Our target was a DUF551 domain-containing protein from Pontibacter, and the sequence used may be just one domain of it. The site lay across a set of strands and their neighbouring loops, mixing charged side chains with hydrophobic ones. The binder was an antibody Fv, with residues numbered sequentially along each chain. Every structure and effect described here came from a prediction model and may not reflect real binding.

Target sequence: MNKEWIPSSEQLPELRQNILATIDEHGHPTVVACWYVGDNRIKMDSSPNAKTYDFSIVKAWIPFPKPYMELEPK

Starting binder: VH: QVQLQESGPGLVKPSQTLSLSCTVSGGSITTSGYYWSWIRQYPGKGLEWIGYISYDGRTRYNPSLKSRITISQHTSENQFSLKLNSVTVADTAVYYCARLNNKEDDPFGFDIWGQGTMVTVSS VL: QSVLTQPPSASGSPGQSVTISCTGTSSDIGYTDYVSWYQHHPGKAPKLIISEVSNRPSGVPDRFSGSKSGNTASLTVSGLQAEDEAEYYCSSLTVTNVFVFGGGTKLTVL

Modelled complex:
């Protein structure tokens, strides 16, 4: 995958944006899918009751890829 | 409580710039968690999101209009504004300002709207 | 033209239930739970009545409820009252973080 990771120190995600985030788990980088819910907060799913985490745990992120979309047939 | 009021000209000529202002009372436009938005309604039709400016001045615009939109924050007057360049008859609509509420534990959505102001683009 | 499809009109008698549909795609309604419903009485400001598919803001009567299945969201108004006569609009975020709206449904209470 040739997508460039965006360091969290350089840019925040858009409000309510779905992202792939690199977090540091005891010195081991792990990639998770999450939602940037603004105000330096993330949630692991979009539900209102999902637990909120501080965005500071995210070292870098990329936009979650768009779903596969069928091209218009000929 | 918090109230929004649109102001600006009701008639604009084609190719000119539409300029609108939204005055916010009963609360500050810099309060964390609020995104100050413009939404328009075509005559007899649905709604279209134009864009917003966040409490801290960051903007996001609808891609369908992005090259023509400027949304600005005027914190000393507790106002935010819309400029839409190069208007045509297709831009005739009722224009609303609205608060997008992103406060933690609050319902996410446009929870406070102005009354709307009609803008007609005509020669 | 609206991105989300709603029936242009709906009607019911006082005390009955009416369901208004809002159909999108896997790039909006099917993608996210950031789906909202707005009530608009002529001459008044629109009002948020449902947030995040099914969440009712404080002050909205419990006879308003929301749900979704696949690419279709639904607003149900039970126990219809005369003041429920209004236009109703659905909204969703898209995969590109754009807010999109339905064309509106005029609800008539008979």
């Amino acid at each position: 995958m040739n997508k460039e990771w965006i360091p969290s120190s350089e840019q925040l995600p858009e409000l309510r944006q779905n992202i792939l985030a690199t977090i540091d788990e005891h010195g081991h980088p792990t990639v998770v899918a999450c939602w940037y819910v603004g105000d330096n907060r993330i949630k692991m799913d979009s539900s209102p009751n999902a637990k909120t985490y501080d965005f500071s745990i995210v070292k870098a992120w990329i936009p979650f890829p768009k779903p596969y979309m069928e091209l218009e047939p000929k | 409580q918090v109230q929004l009021q649109e102001s600006g000209p009701g008639l604009v000529k084609p190719s000119q710039t539409l300029s609108l202002s939204c005055t916010v009372s009963g609360g500050s436009i810099t309060t964390s968690g609020y995104y100050w938005s413009w939404i328009r309604q075509y005559p007899g039709k649905g709604l279209e999101w134009i864009g917003y400016i966040s409490y801290d001045g960051r903007t996001r615009y609808n891609p369908s209009l992005k090259s023509r939109i400027t949304i600005s924050q005027h914190t000393s007057e507790n106002q935010f504004s819309l400029k839409l360049n190069s208007v045509t008859v297709a831009d005739t609509a009722v224009y609303y300002c609205a608060r997008l509420n992103n406060k933690e534990d609050d319902p996410f959505g446009f929870d406070i709207w102005g009354q709307g102001t009609m803008v007609t683009v005509s020669s | 033209q609206s991105v989300l499809t709603q029936p242009p009109s709906a009607s019911g008698s006082p005390g009955q239930s009416v369901t208004i549909s809002c159909t999108g795609t896997s790039s909006d309604i099917g993608y996210t739970d950031y789906v909202s419903w707005y009530q608009h009485h002529p001459g008044k400001a629109p009002k948020l009545i449902i947030s995040e598919v099914s969440n009712r803001p404080s002050g909205v009567p419990d006879r308003f409820s929301g749900s979704k299945s696949g690419n279709t969201a639904s607003l149900t108004v039970s126990g219809l009252q005369a003041e429920d006569e209004a236009e109703y609009y659905c909204s969703s975020l898209t995969v590109t973080n754009v807010f999109v709206f339905g064309g509106g449904t005029k609800l008539t209470v008979l």

At the outset, the heavy chain faced the target's Glu14, Leu15, Val37 and Arg41, the light chain faced its Trp35, Ser46 and Pro48, and both chains met its Arg16. Each trial was compared with the best design so far, which we'll call the reference.

The first trial was light Y34W + V95Y, and in silico it plainly raised affinity for the target. In CDR-L1, light Tyr34 had hydrogen-bonded to target Arg16 and rested against Arg16, Trp35 and Ser46. Tryptophan kept those neighbours, reached Val37 as well, and bonded to the Arg16 backbone. In CDR-L3, light Val95 had only grazed the target, whereas tyrosine lay against Pro65 and Lys66. Larger rings plausibly covered more surface, though we can't divide the credit. Both substitutions entered the reference.

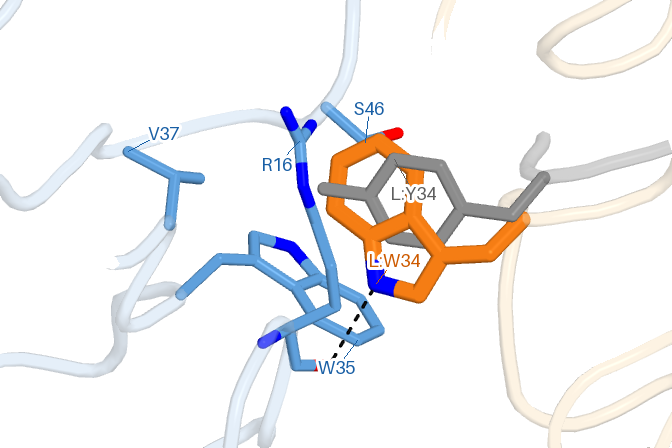
Light Y34W is shown with the old side chain in gray, the new one in orange, and target Arg16, Trp35, Val37 and Ser46 in blue. These views use one predicted model apiece and draw its polar contacts as dashes; only those that persist from model to model count as bonds in the text.

Next came heavy N102F, and scoring it suggested far poorer binding. Heavy Asn102, in CDR-H3, had touched target Leu15 and made hydrogen bonds to Arg16, to the Val37 backbone and, through its own backbone, to Arg41. With phenylalanine, the model could not place the binder reliably. A bulky ring with no polar groups probably could not stand in for that small amide.

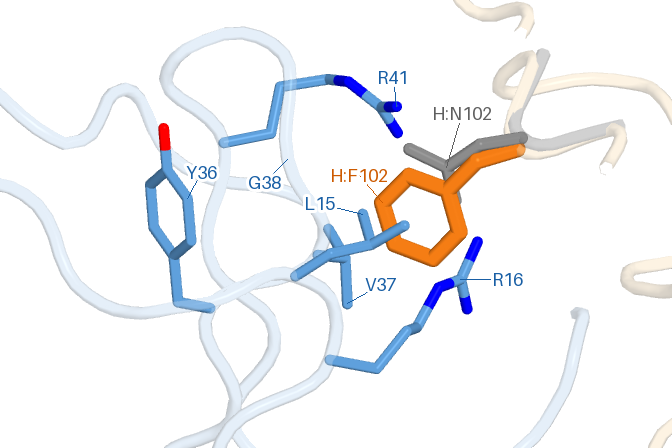
Heavy N102F is laid onto the earlier design's pose, near target Leu15, Arg16, Val37 and Arg41.

Introduced into the reference, heavy Y35D was a large predicted setback for binding. Heavy Tyr35, in CDR-H1, had leaned on target Leu15, and the aspartate variant gave no dependable complex to inspect. We can infer that a short acid covered leucine poorly, and that its charge was unwelcome near the target's Asp39.

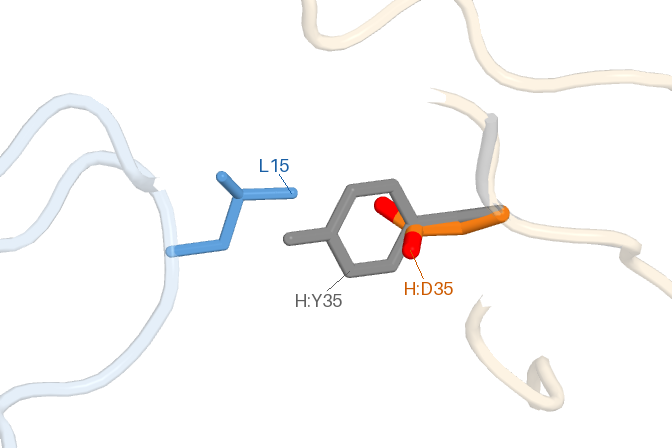
Heavy Y35D is laid onto the earlier design's pose, beside target Leu15.

With heavy E104D, the modelled grip on the target neither tightened nor loosened appreciably. In CDR-H3, the glutamate had rested against target Arg41 and hydrogen-bonded to Thr52. The shorter aspartate gave up that bond and formed a salt bridge with Arg41, while heavy Tyr35 and Asn102 gained bonds to target Asp39. The gains and the loss apparently balanced, and the reference stayed as it was.

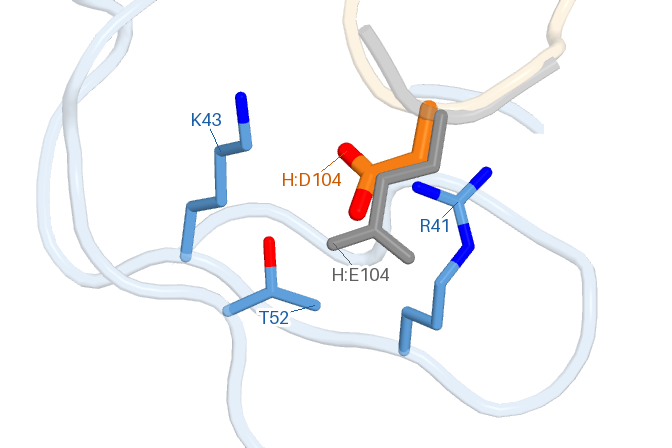
Heavy E104D is shown with target Arg41, Lys43 and Thr52.

With heavy R60Y, the binder was predicted to hold the target about as firmly. Heavy Arg60, in CDR-H2, had formed a salt bridge with target Glu14, and tyrosine kept the contact without the charge pairing. Elsewhere, hydrogen bonds came and went. Either the bridge was worth little or those changes made up for it. The substitution was not kept.

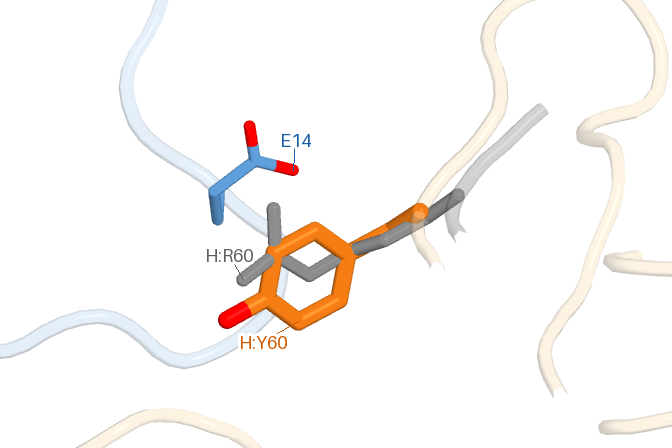
Heavy R60Y is shown beside target Glu14.

For heavy Y35D + light T32W, computed affinity fell far below the reference. Heavy Tyr35 had covered target Leu15 and light Thr32 had touched target Trp35, but this variant found no convincing position on the target. The aspartate had already done as much harm alone, so we learned little about the tryptophan.

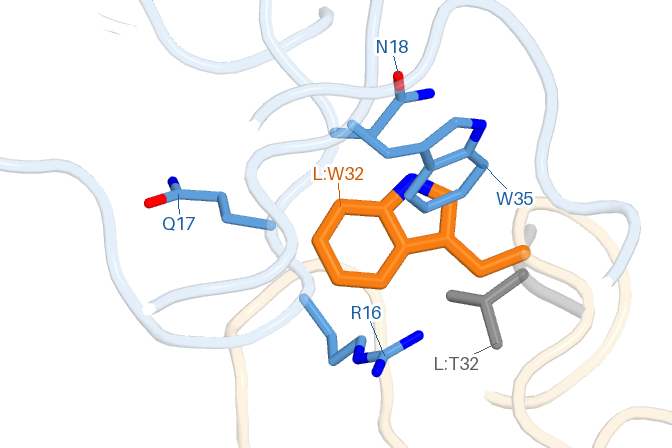
Light T32W is laid onto the earlier design's pose, near target Arg16, Gln17, Asn18 and Trp35.

The next trial was heavy Y35R, which in silico plainly raised affinity. Like the tyrosine before it, arginine lay against target Leu15, but it also formed a salt bridge with Asp39, and heavy Asn102 gained a hydrogen bond to that same acid. Arginine offers a long hydrocarbon stem with a positive tip, which would suit a leucine next to an aspartate. That reading also fitted the poor showing of a short acid here. Heavy Arg35 joined the reference.

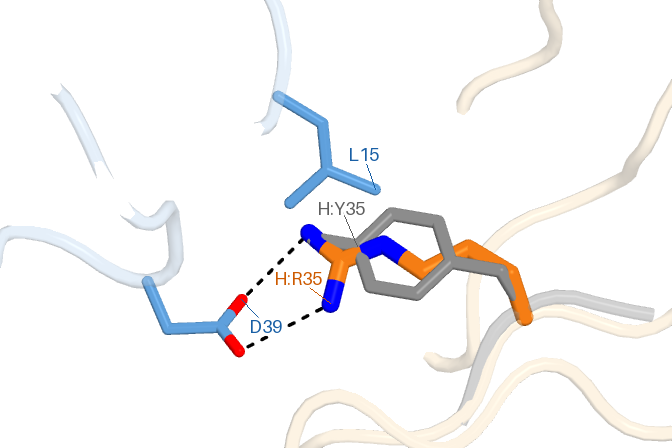
Heavy Y35R is shown with target Leu15 and Asp39.

Scoring light T32M suggested plainly better binding. In CDR-L1, threonine and methionine both touched target Trp35, so the partner did not change. Around them, light Glu52 gained a salt bridge with target Arg16, light Tyr31 reached Pro67 and light Leu93 reached Leu15, while some other contacts lapsed. A flexible sulfur-bearing side chain may have fitted the tryptophan ring better and let its neighbours settle. Light Met32 was carried forward.

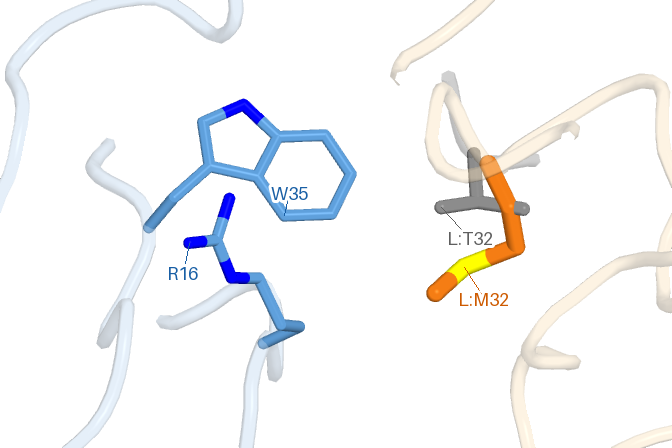
Light T32M is shown with target Arg16 and Trp35.

Introduced together, heavy Y55H + light N97K were a large setback for predicted binding. Heavy Tyr55, in CDR-H2, had rested on target Asp39 and hydrogen-bonded to it, while the shorter histidine scarcely reached it. Light Asn97, in CDR-L3, had bonded to the backbone of target Leu15. Lysine bonded to the Arg16 backbone instead and spread along Glu14, Arg16 and Gln17. Light Tyr31 also lost touch with target Lys66 and Pro67. Either substitution could have been responsible, and neither was kept.

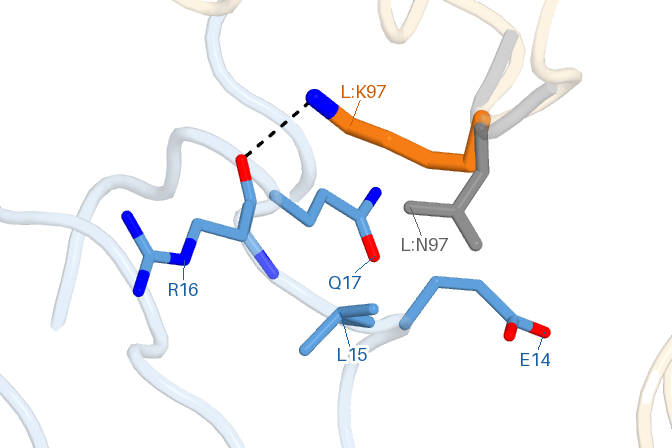
Light N97K is shown with target Glu14, Leu15, Arg16 and Gln17.

Heavy N102F was then tried on the updated reference, and the modelled grip loosened drastically. By now heavy Asn102 bonded to target Asp39 as well as Arg16, Val37 and Arg41. Phenylalanine again left the binder without a reliable placement, so the gains made elsewhere apparently could not cover for that polar network.

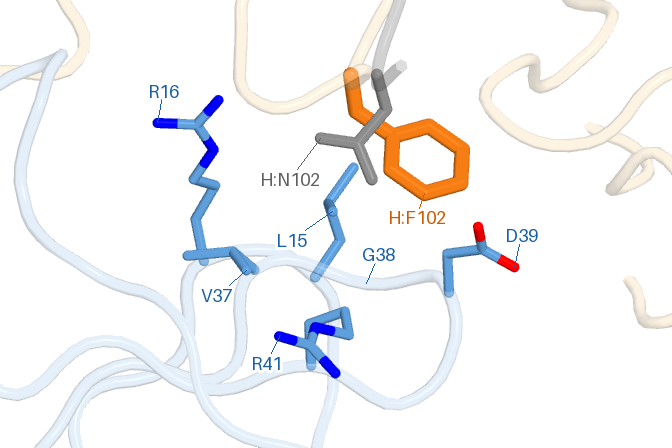
Heavy N102F is shown among target Leu15, Arg16, Val37, Gly38, Asp39 and Arg41.

With heavy G33R + N102M, the binder was expected to hold the target far less firmly. Heavy Gly33, in CDR-H1, had only brushed target Asp39, and no trustworthy complex emerged to show what arginine did there. Methionine, like phenylalanine, lacks the amide of heavy Asn102. That made it the likelier cause, although this pair could not establish it.

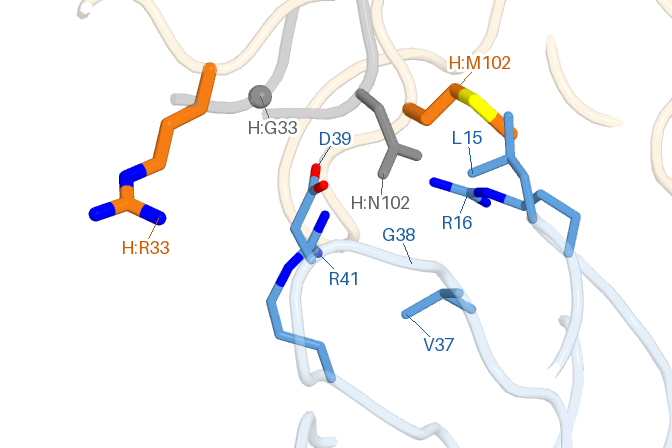
Heavy G33R + N102M is laid onto the earlier design's pose, near target Leu15, Arg16, Val37, Asp39 and Arg41.

For heavy G33T + light Y31G, predicted affinity plainly fell. Threonine made fuller contact with target Asp39 than glycine had. In CDR-L1, however, light Tyr31 had lain against target Lys66 and Pro67, and glycine left them, merely skimming Trp35. The salt bridge from light Glu52 to target Arg16 also went. Losing a ring against proline was a reasonable explanation, but the two substitutions were not separated.

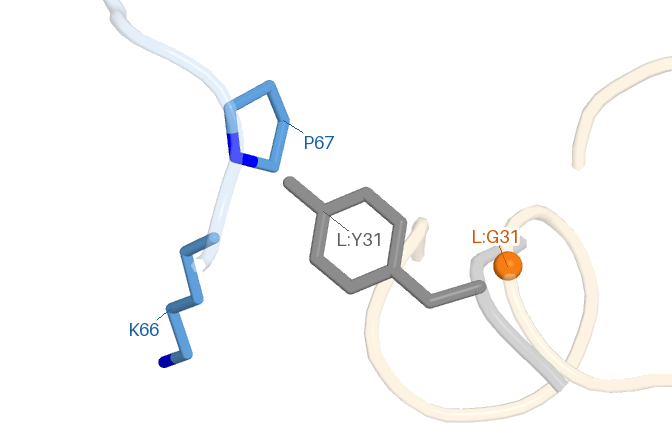
Light Y31G is shown with target Lys66 and Pro67.

In silico, heavy G33D + R60A left affinity about where it was. The new aspartate formed a salt bridge with target Arg41, but it also sat close to the like charge of Asp39. Alanine gave up the bridge to target Glu14 and made no lasting contact. Opposing effects may have cancelled, though this was another sign that heavy Arg60 was replaceable. The reference did not change.

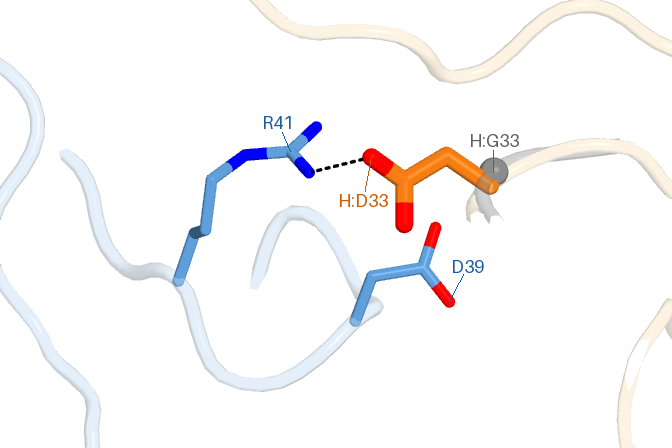
Heavy G33D is shown with target Asp39 and Arg41.

Scoring light N97D suggested far poorer binding. The asparagine had touched target Glu14 and bonded to the Leu15 backbone. Aspartate, nearly identical in shape, lost that bond and put a negative charge beside Glu14. The binder shifted, and contacts with target Arg41 and Lys66 went, along with the heavy Arg60 salt bridge. Repulsion and the loss of a hydrogen-bond donor probably both contributed.

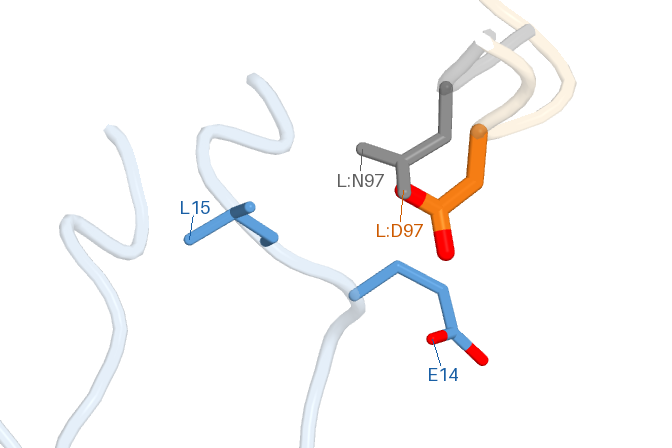
Light N97D is shown with target Glu14 and Leu15.

Introduced into the reference, light D33N + W34Y was a major computed setback for binding. Light Asp33 had hydrogen-bonded to target Ser46, which asparagine hardly touched. Going back to tyrosine at light position 34 kept contact with target Arg16 and Trp35 but gave up Ser46 and the bond to the Arg16 backbone. Light Met32 also came away from Trp35, and CDR-H3 lost contacts with Arg41. This was consistent with tryptophan being useful, without isolating it.

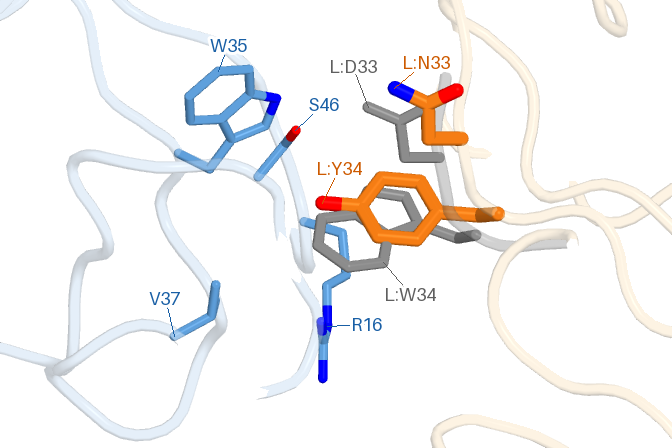
Light D33N + W34Y is shown with target Arg16, Trp35, Val37 and Ser46.

With light M32F, the predicted grip loosened sharply. Phenylalanine still touched target Trp35 and added Asn18, and although light Asp33 lost some contact with target Ser46, new hydrogen bonds appeared elsewhere. The contacts don't explain so large a drop. Perhaps a rigid ring fitted poorly where methionine could bend. Methionine stayed.

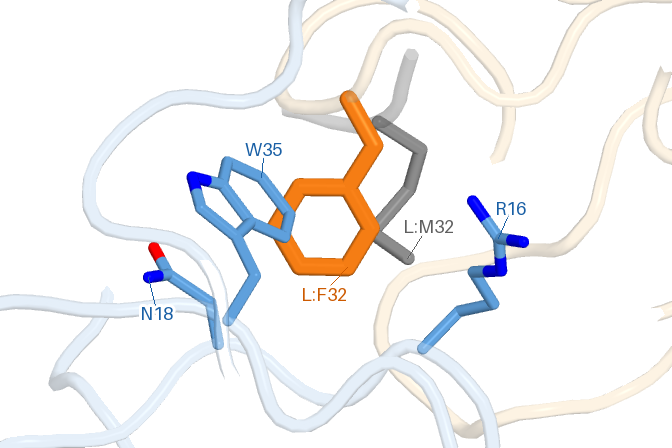
Light M32F is shown with target Arg16, Asn18 and Trp35.

With heavy F108W, the modelled binder held the target plainly less firmly. Heavy Phe108, in CDR-H3, had rested against target Leu15 and Arg16, and tryptophan did the same, while heavy Glu104 gained a bond to target Thr52. Nothing in those contacts accounted for the loss, though the larger ring may have been a poorer fit.

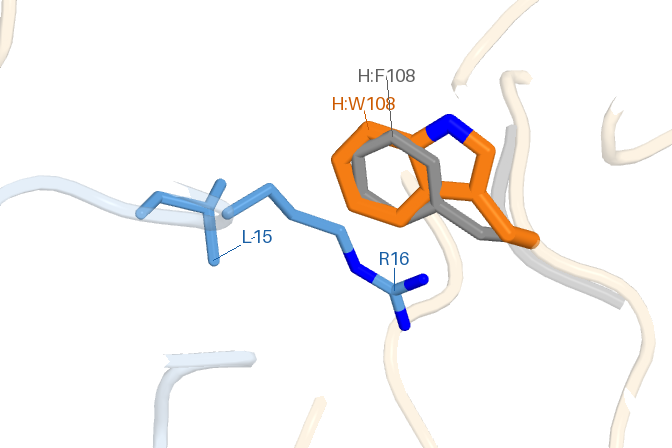
Heavy F108W is shown with target Leu15 and Arg16.

For heavy F108L, expected affinity fell far below the reference. Leucine kept contact with target Arg16 but no longer reached Leu15. Farther away, heavy Glu104 lost target Thr52, and light Glu52 and Asn55 lost Pro48. Taken with the tryptophan result, this suggested a space suited to the size and flat shape of phenylalanine, which stayed.

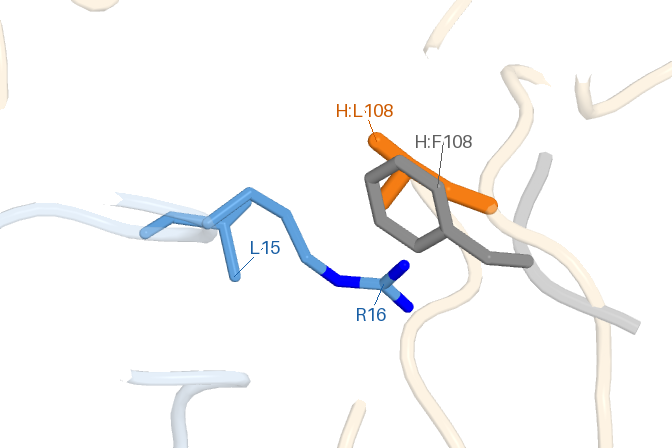
Heavy F108L is shown with target Leu15 and Arg16.

The best design overall was therefore the one carrying heavy Y35R and light T32M + Y34W + V95Y. It was predicted to bind far better than the start, and the model placed its interface with confidence.

Final binder: VH: QVQLQESGPGLVKPSQTLSLSCTVSGGSITTSGYRWSWIRQYPGKGLEWIGYISYDGRTRYNPSLKSRITISQHTSENQFSLKLNSVTVADTAVYYCARLNNKEDDPFGFDIWGQGTMVTVSS VL: QSVLTQPPSASGSPGQSVTISCTGTSSDIGYMDWVSWYQHHPGKAPKLIISEVSNRPSGVPDRFSGSKSGNTASLTVSGLQAEDEAEYYCSSLTYTNVFVFGGGTKLTVL

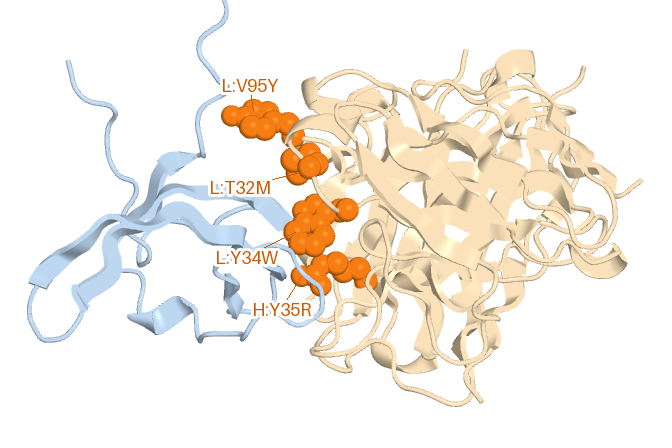
The whole final complex is shown with the target in pale blue, the binder in pale orange, and the side chains that differ from the start as orange spheres.

So what did this target want? Around its Leu15, Arg16 and Asp39, the predictions favored a long, positive arginine at heavy 35, the small hydrogen-bonding amide of asparagine at heavy 102, and phenylalanine at heavy 108. They favored flexible methionine at light 32 against target Trp35, and neutral asparagine at light 97 beside target Glu14. Tryptophan at light 34 and tyrosine at light 95 were favored as a pair. Heavy Tyr55, light Tyr31 and light Asp33 also looked worth keeping, though each was changed only alongside another substitution. There seemed to be more freedom at heavy 60, and either acid served at heavy 104.

The predictions argued against a negative charge at heavy 35 or light 97, a hydrophobic replacement at heavy 102, phenylalanine at light 32, and a larger ring or a smaller aliphatic side chain at heavy 108. Above all, they favored side chains matched in size and charge to their own patch of the target, since added contacts alone did not reliably improve a design.